Interviewer: A phenylalanine on a strand of the target, a phage protein, lies beside a helix bearing nonpolar side chains, and a 63-residue minibinder is modelled against both.

The target sequence is: MDDINTVAVDLHEKRYSDFDLLRIAKAVNQDYDGLVTAYLVNAHIHSCSAVGVVFGHICPGPYQRFADGRLIRTSDIQSVTKEGRFWVINTVNSKYVIATFRRDVGRHSLREFMRIAGDRYLPTPDRLQ

The starting binder is: MKTVETLKEELKAIDNQPNLPPHKREILYRPVLILYEDALKGNKEFRKIRKEYLKKIEELKKQ

Predicted structure:
Amino acid sequence: MDDINTVAVDLHEKRYSDFDLLRIAKAVNQDYDGLVTAYLVNAHIHSCSAVGVVFGHICPGPYQRFADGRLIRTSDIQSVTKEGRFWVINTVNSKYVIATFRRDVGRHSLREFMRIAGDRYLPTPDRLQ
Amino acid sequence: MKTVETLKEELKAIDNQPNLPPHKREILYRPVLILYEDALKGNKEFRKIRKEYLKKIEELKKQ
């Protein structure tokens, strides 16, 4: 069995649609302010964290914790910014680029998070347009 | 349509992008190979190309 990396045998295209993969390519080709920890697909916001399928994590970690195709939940969101064409989630130690949102709920959950964060006097360095 | 020829065009475009850090170049190759896997996994030329680019990916990770 051939795969792109040793851990990803059962994580191939079923975790990513063609649309997701094309958006990942665009997201990687864009520049960002600082180092991108990973790209998230099918993402939404839940309880002050981002949830999504990870791609291209710079430190996959022992036991392939952040290997491509893993569903992850980030630590608490410190800020949300729009950099070029992509929304960016910053946590204390990490920067995540949202390549695609979960259909129906992804964008709404981000808008709702930013609305609530503003109402609760949270320090957010940028605003949703 | 996903063919061996369009795969080669996309990979060559990544080969030719200037000024990419090795980490970014390596993660650009990966979605292209994944995109073509189901369509071409039985194709002998695809398997040869994938093997070649997996080797490139590993070399880039060492930089």
């Amino acid at each position: 069995m051939d795969d792109i990396n040793t851990v990803a045998v059962d994580l191939h295209e079923k975790r990513y649609s063609d649309f997701d993969l094309l958006r990942i390519a665009k997201a990687v080709n864009q520049d960002y302010d600082g180092l991108v920890t990973a790209y998230l697909v099918n993402a939404h916001i839940h309880s002050c964290s981002a949830v999504g399928v990870v791609f291209g994590h710079i430190c996959p970690g022992p036991y392939q914790r952040f290997a491509d195709g893993r569903l992850i939940r980030t630590s608490d969101i410190q800020s949300v910014t729009k950099e070029g064409r992509f929304w960016v989630i910053n946590t204390v130690n990490s920067k995540y680029v949202i390549a695609t949102f979960r259909r129906d709920v992804g964008r709404h959950s981000l808008r709702e998070f930013m609305r609530i964060a503003g109402d609760r006097y949270l320090p957010t360095p940028d605003r949703l347009q | 349509m996903k063919t061996v020829e369009t795969l080669k065009e996309e990979l060559k475009a990544i080969d030719n992008q200037p000024n990419l850090p090795p980490h970014k170049r390596e993660i650009l190759y990966r979605p292209v190979l994944i995109l073509y896997e189901d369509a071409l996994k039985g194709n002998k030329e695809f398997r040869k190309i994938r093997k070649e680019y997996l080797k490139k990916i590993e070399e880039l990770k060492k930089q």

What does the outcome of a trial mean here?

Designer: Every structure and every change in binding is computed, and none is measured. Each replacement is made in the binder and compared with the parent sequence, the best design so far.

Interviewer: Binder Gln17, in a loop, only grazes target Asn29. If I introduce Gln17→Arg, does binding go down?

Designer: No, predicted binding holds steady. The arginine hydrogen-bonds to Asn29, and binder Ile27 gains contact with target Tyr39, but without a clear advantage, so the parent sequence stays.

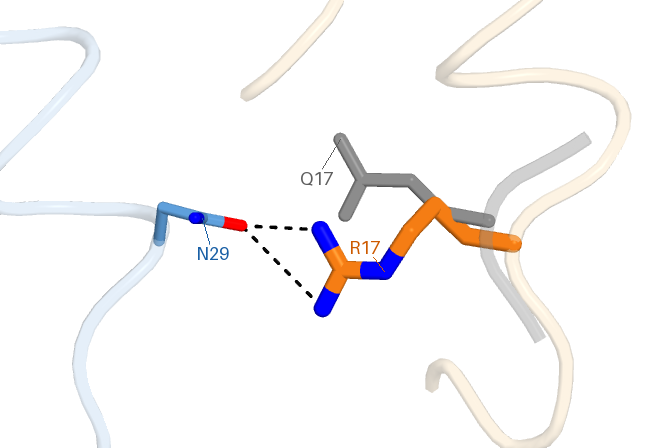
Gln17→Arg beside target Asn29, with the old side chain gray, the new one orange and the target blue. Only one of the repeated predictions is pictured each time, with dashes for its possible hydrogen bonds; the text counts only contacts that most of the models share.

Interviewer: Arg30, on binder helix 2, rests against target Phe55 and forms a salt bridge with Asp68. Does Arg30→Thr bind more tightly or more loosely?

Designer: Far more loosely, by prediction. No reliable bound arrangement emerges. Threonine is short and uncharged, so it probably cannot replace either interaction.

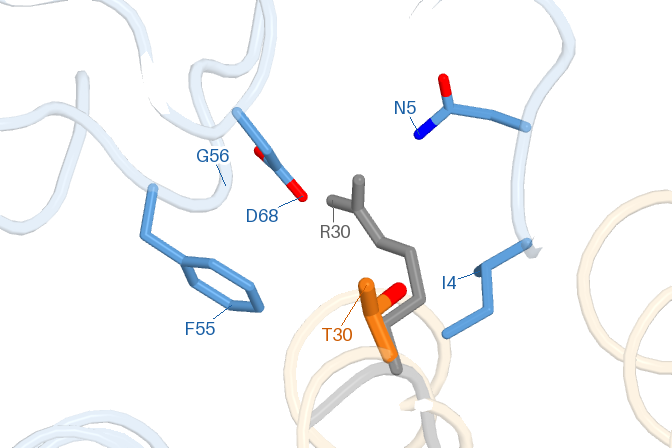
Arg30→Thr, overlaid on the parent pose, near target Phe55 and Asp68.

Interviewer: Lys24, on the same helix, touches target Val28, hydrogen-bonds to the backbone of Val28 and Gln30, and pairs with Asp31. Does Lys24→Tyr sacrifice binding strength?

Designer: Yes, a great deal of predicted strength. The binder's placement becomes uncertain, plausibly because a rigid ring cannot reproduce the hydrogen bonds of lysine's amino group.

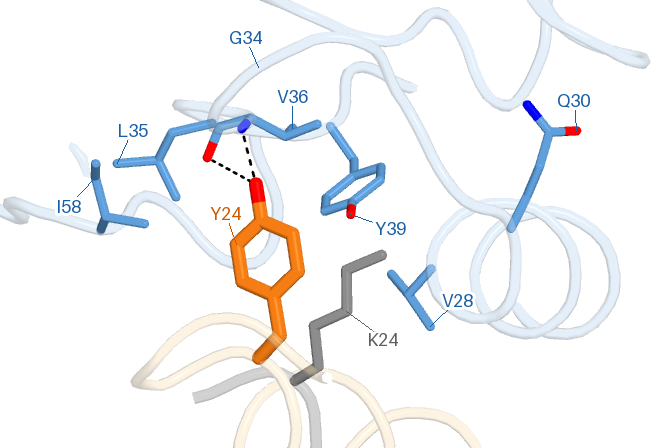
Lys24→Tyr near target Val28, Gln30 and Tyr39.

Interviewer: Arg50, on binder helix 3, has no consistent target contact. Characterise the outcome of Arg50→Ala.

Designer: Impaired binding is predicted, and the complex has no dependable geometry. The contacts do not explain this loss.

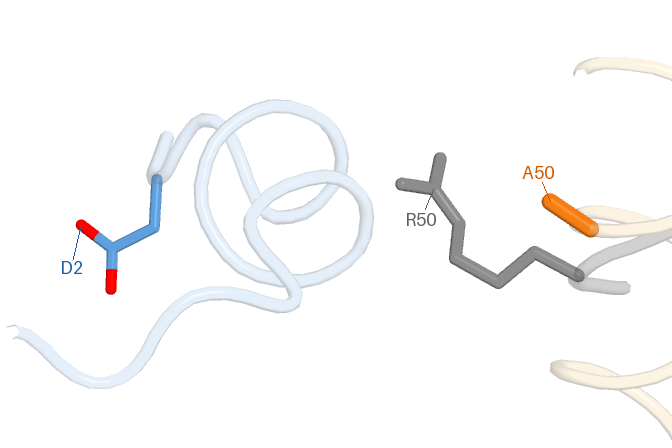
Arg50→Ala with target Asp2.

Interviewer: Binder Lys2, in the opening loop, forms a salt bridge with target Asp18. Any benefit from Lys2→Asp?

Designer: None, it is a predicted liability. How this variant sits is unclear, but reversing the charge presumably removes the attraction to Asp18.

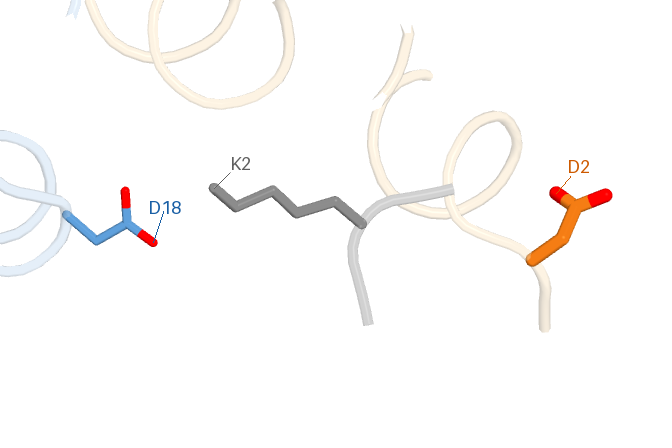
Lys2→Asp, overlaid on the parent pose, beside target Asp18.

Interviewer: Ile27, on binder helix 2, lies against target Val28, Phe55 and Gly56. What happens with Ile27→Val?

Designer: Predicted binding stays about level. Valine keeps the same partners while nearby packing shifts, suggesting that isoleucine's extra carbon is dispensable. The parent sequence retains Ile27.

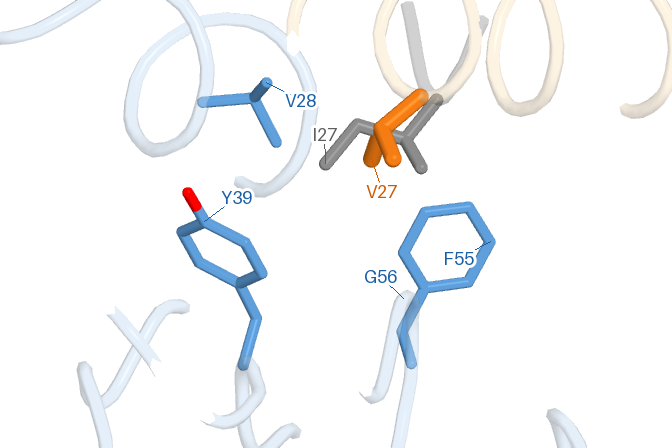
Ile27→Val among target Val28, Tyr39, Phe55 and Gly56.

Interviewer: Further along that helix, Ile34 touches target Leu21. If I introduce Ile34→Trp, does binding drop?

Designer: No, predicted binding goes up. Tryptophan contacts target Asp10, Leu11, Tyr16, Leu21, Phe55 and Asp68, and hydrogen-bonds to the Asp10 backbone. Binder Asp38 also gains a salt bridge with target Lys14. The large ring likely covers surface that isoleucine leaves open. This becomes the parent sequence.

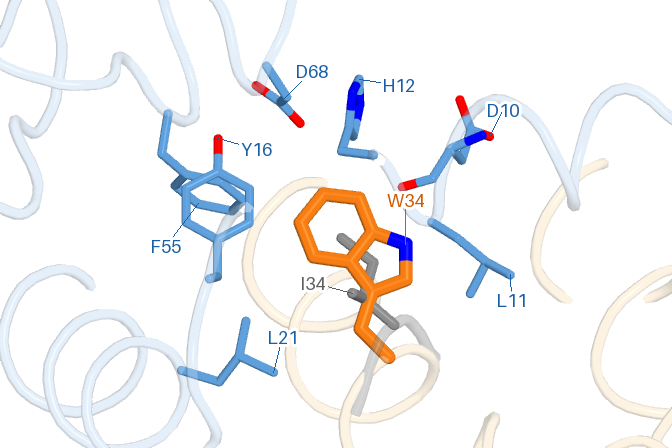
Ile34→Trp among target Asp10, Leu11, Tyr16, Leu21 and Phe55.

Interviewer: Binder Arg30 now has just its salt bridge to target Asp68. Is Arg30→Lys tighter or looser than the parent sequence?

Designer: Tighter, in the prediction. Lysine keeps the bridge and leans on target Phe55, while binder Leu28 regains contact with target Ala25. The slimmer side chain may combine packing and charge pairing more easily. Lys30 is carried forward.

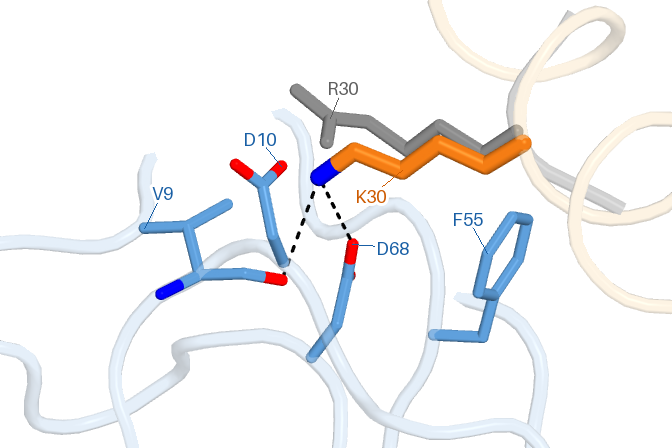
Arg30→Lys near target Phe55 and Asp68.

Interviewer: Leu35, on binder helix 2, sits against target Asp18, Leu21 and Leu22. Does Leu35→Lys cost binding strength?

Designer: Yes, the predicted cost is large. Lysine only skims Asp18 and Leu21, and binder His23 loses its hydrogen bond to the backbone of target Gly56. Despite the nearby acid, this patch seems to need a nonpolar partner.

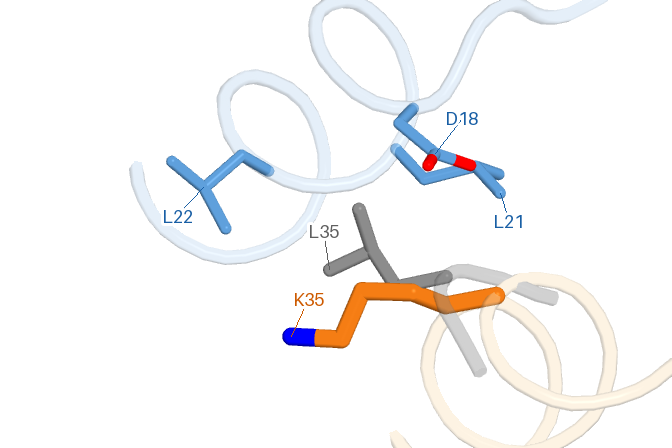
Leu35→Lys beside target Asp18, Leu21 and Leu22.

Interviewer: Characterise Leu35→Asn, which puts a neutral side chain at that same patch.

Designer: Severely impaired binding, as modelled. Asparagine scarcely reaches target Asp18, Leu21 and Leu22. Taken with the lysine result, this points to lost hydrophobic packing as the common cause.

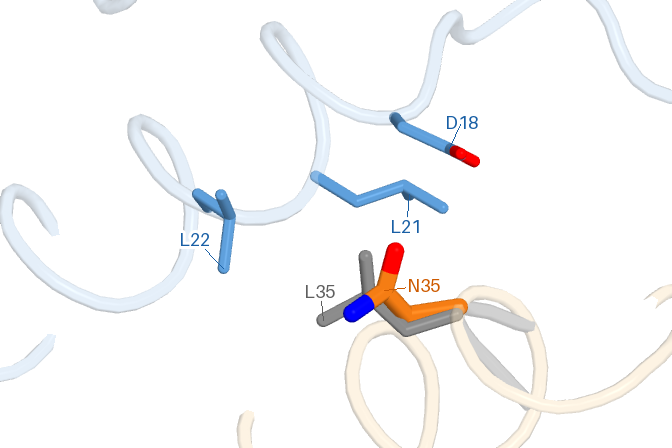
Leu35→Asn beside target Asp18, Leu21 and Leu22.

Interviewer: Binder Lys30 touches target Phe55 and pairs with Asp68. Is there any benefit from Lys30→Ile?

Designer: None, predicted binding weakens. Isoleucine still meets Phe55 but cannot form the salt bridge, which suggests that packing supplies only part of this position's contribution.

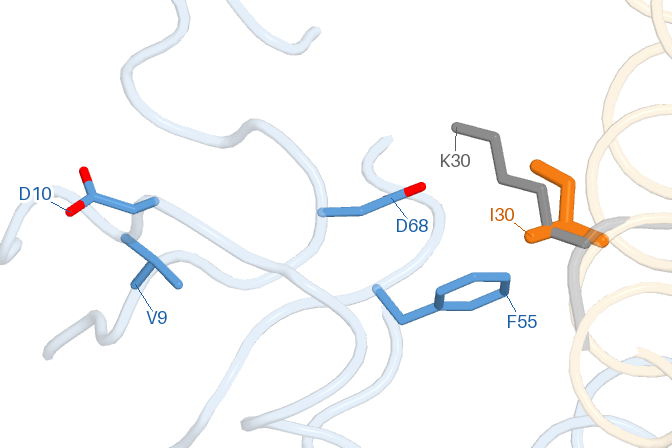
Lys30→Ile near target Phe55 and Asp68.

Interviewer: Binder Lys24 currently contacts target Val28 and bonds to the Val28 and Gln30 backbone. What happens with Lys24→Trp?

Designer: Binding is expected to deteriorate sharply, and no trustworthy pose results. As with tyrosine, a bulky ring seems a poor substitute for a flexible chain that donates hydrogen bonds to backbone carbonyls.

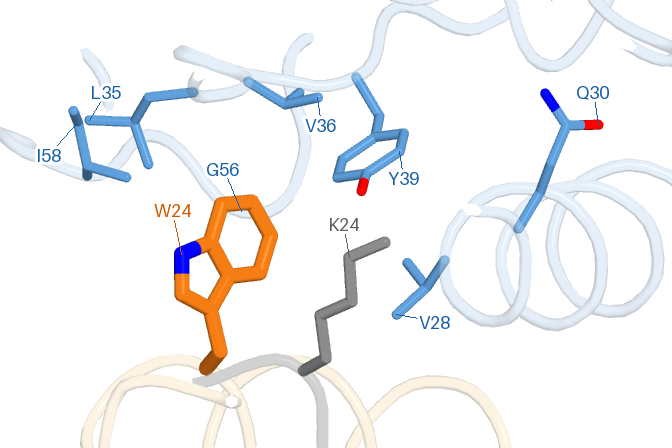
Lys24→Trp near target Val28, Gln30, Tyr39 and Ile58.

Interviewer: In this parent sequence, Trp34 lies against target Glu13, Tyr16, Leu21 and Phe55. If I introduce Trp34→Leu, does binding go down?

Designer: Yes, it is predicted to drop. Leucine touches only target Leu11 and Leu21, so in this setting it may be too small to reach Phe55. Trp34 stays.

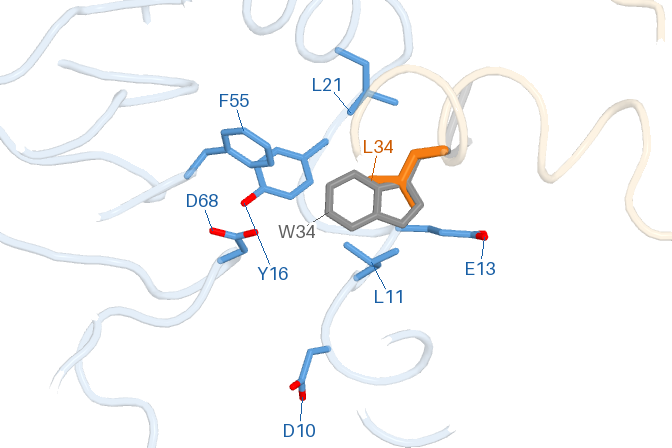
Trp34→Leu among target Leu11, Tyr16, Leu21 and Phe55.

Interviewer: Binder Lys2 still pairs with target Asp18. Does Lys2→Leu bind more tightly or more loosely?

Designer: Much more loosely, as computed. Leucine finds no lasting target contact, and a hydrogen bond from binder Gln17 to target Asn29 disappears. Both replacements at position 2 remove the positive charge, so the salt bridge probably matters.

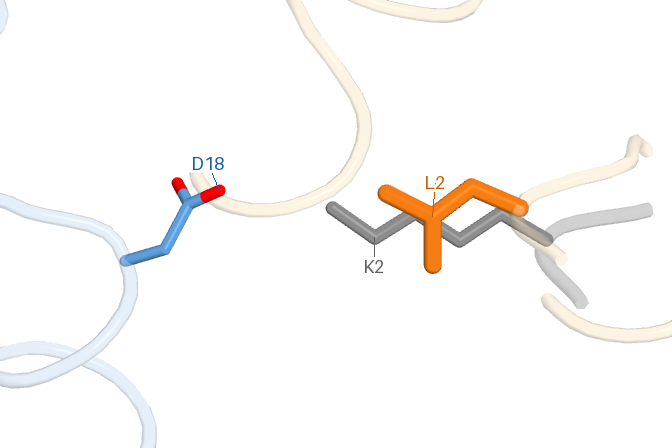
Lys2→Leu beside target Asp18.

Interviewer: Back at binder Lys24, with its hydrogen bonds to target Val28 and Gln30, does Lys24→His sacrifice strength?

Designer: Yes, predicted strength falls steeply. Histidine touches Val28 but loses the backbone bonds, and neighbouring packing shifts. It probably lacks lysine's reach and, being mostly neutral, its charge.

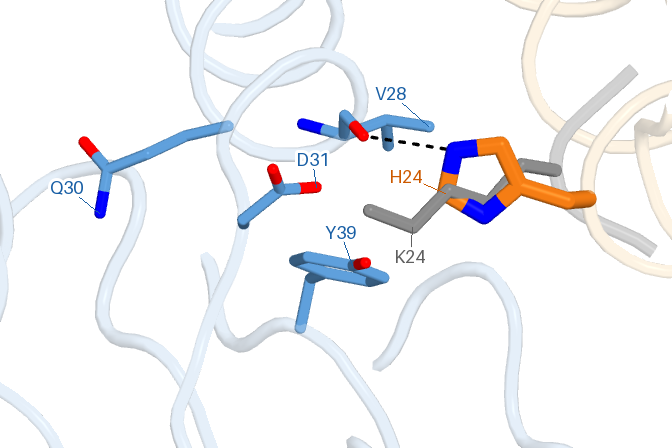
Lys24→His near target Val28, Gln30 and Asp31.

Interviewer: Binder Trp34 still spans target Glu13, Tyr16, Leu21 and Phe55. Characterise Trp34→Asn.

Designer: Greatly impaired binding is expected. Of those contacts, only Leu21 remains. Asparagine is both small and polar, which may explain why it costs more than leucine on this largely nonpolar surface.

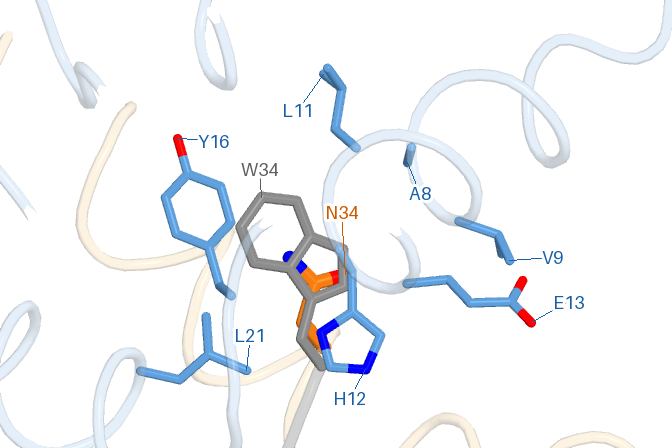
Trp34→Asn near target Glu13, Tyr16 and Leu21.

Interviewer: Binder Lys30 still rests on target Phe55 and bridges to Asp68. Any benefit from Lys30→Phe?

Designer: None, it is a large predicted liability, and the binder cannot be placed with confidence. Phenylalanine cannot form the salt bridge, and its ring may fit poorly.

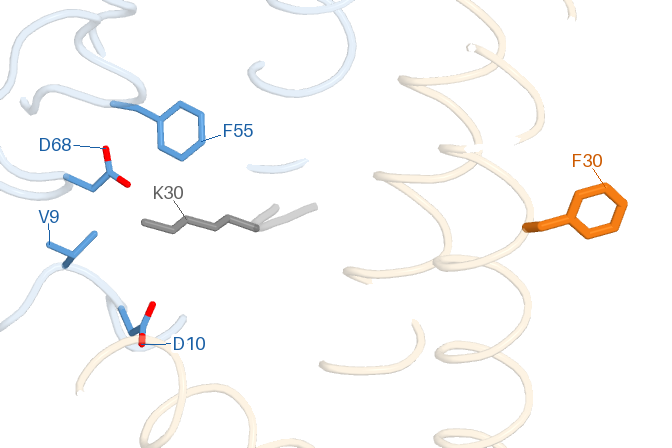
Lys30→Phe, overlaid on the parent pose, near target Phe55 and Asp68.

Interviewer: Pro31, within binder helix 2, contacts target Leu21 and Phe55. What happens when the binder carries Pro31→Val?

Designer: Binding is predicted to improve. Valine keeps both contacts and adds target Ile24. Binder Lys24 regains its salt bridge with target Asp31, although binder Gln17 and Leu28 let go of target Asn29. Valine may fill the space better, and it supplies the backbone amide hydrogen that proline lacks. Val31 joins the parent sequence.

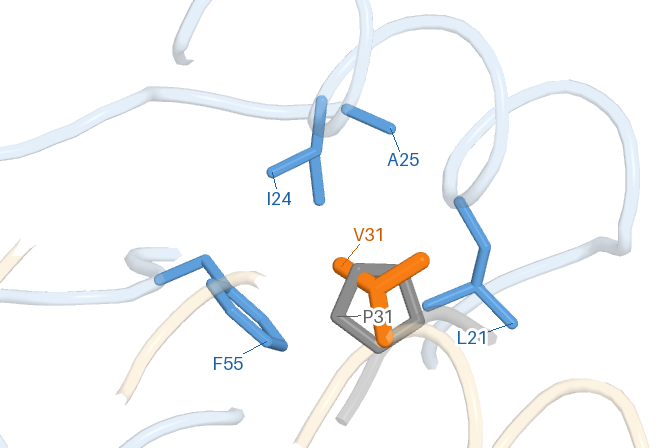
Pro31→Val among target Leu21, Ile24, Ala25 and Phe55.

Interviewer: With Val31 in place, binder Trp34 touches target Tyr16 and Leu21. If I introduce Trp34→Leu here, does binding go down?

Designer: No, predicted binding goes up. Leucine contacts target Leu21 and Phe55, and it is kept. Only position 31 distinguishes this from the earlier Trp34→Leu trial, so valine, a helical turn away, likely changes which side chain fits best.

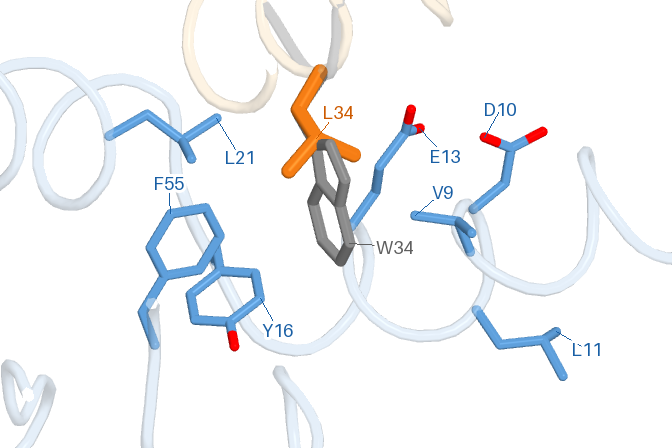
Trp34→Leu near target Tyr16, Leu21 and Phe55.

Interviewer: Which design is best overall?

Designer: Arg30→Lys/Pro31→Val/Ile34→Leu, predicted to bind far better than the start. Its sequence is: MKTVETLKEELKAIDNQPNLPPHKREILYKVVLLLYEDALKGNKEFRKIRKEYLKKIEELKKQ

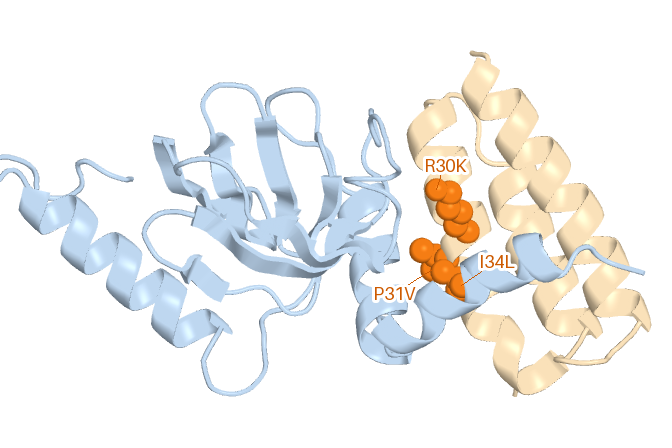
The final complex, with the target pale blue, the binder pale orange and the side chains that differ from the start as orange spheres.

Interviewer: What does this target want from a binder?

Designer: The predictions favor a nonpolar helix face over target Leu21, Leu22, Ile24, Val28 and Phe55. On the binder, that means isoleucine or valine at 27, valine at 31, leucine at 35, and a hydrophobic residue at 34 matched to its neighbour: tryptophan with Pro31, leucine with Val31. Around that face they favor lysines, at 2 for target Asp18, at 24 for the target backbone at Val28 and Gln30, and at 30 for target Asp68. They disfavor rings at 24, uncharged residues at 30, asparagine at 34, polar residues at 35, and the loss of binder Lys2 or Arg50.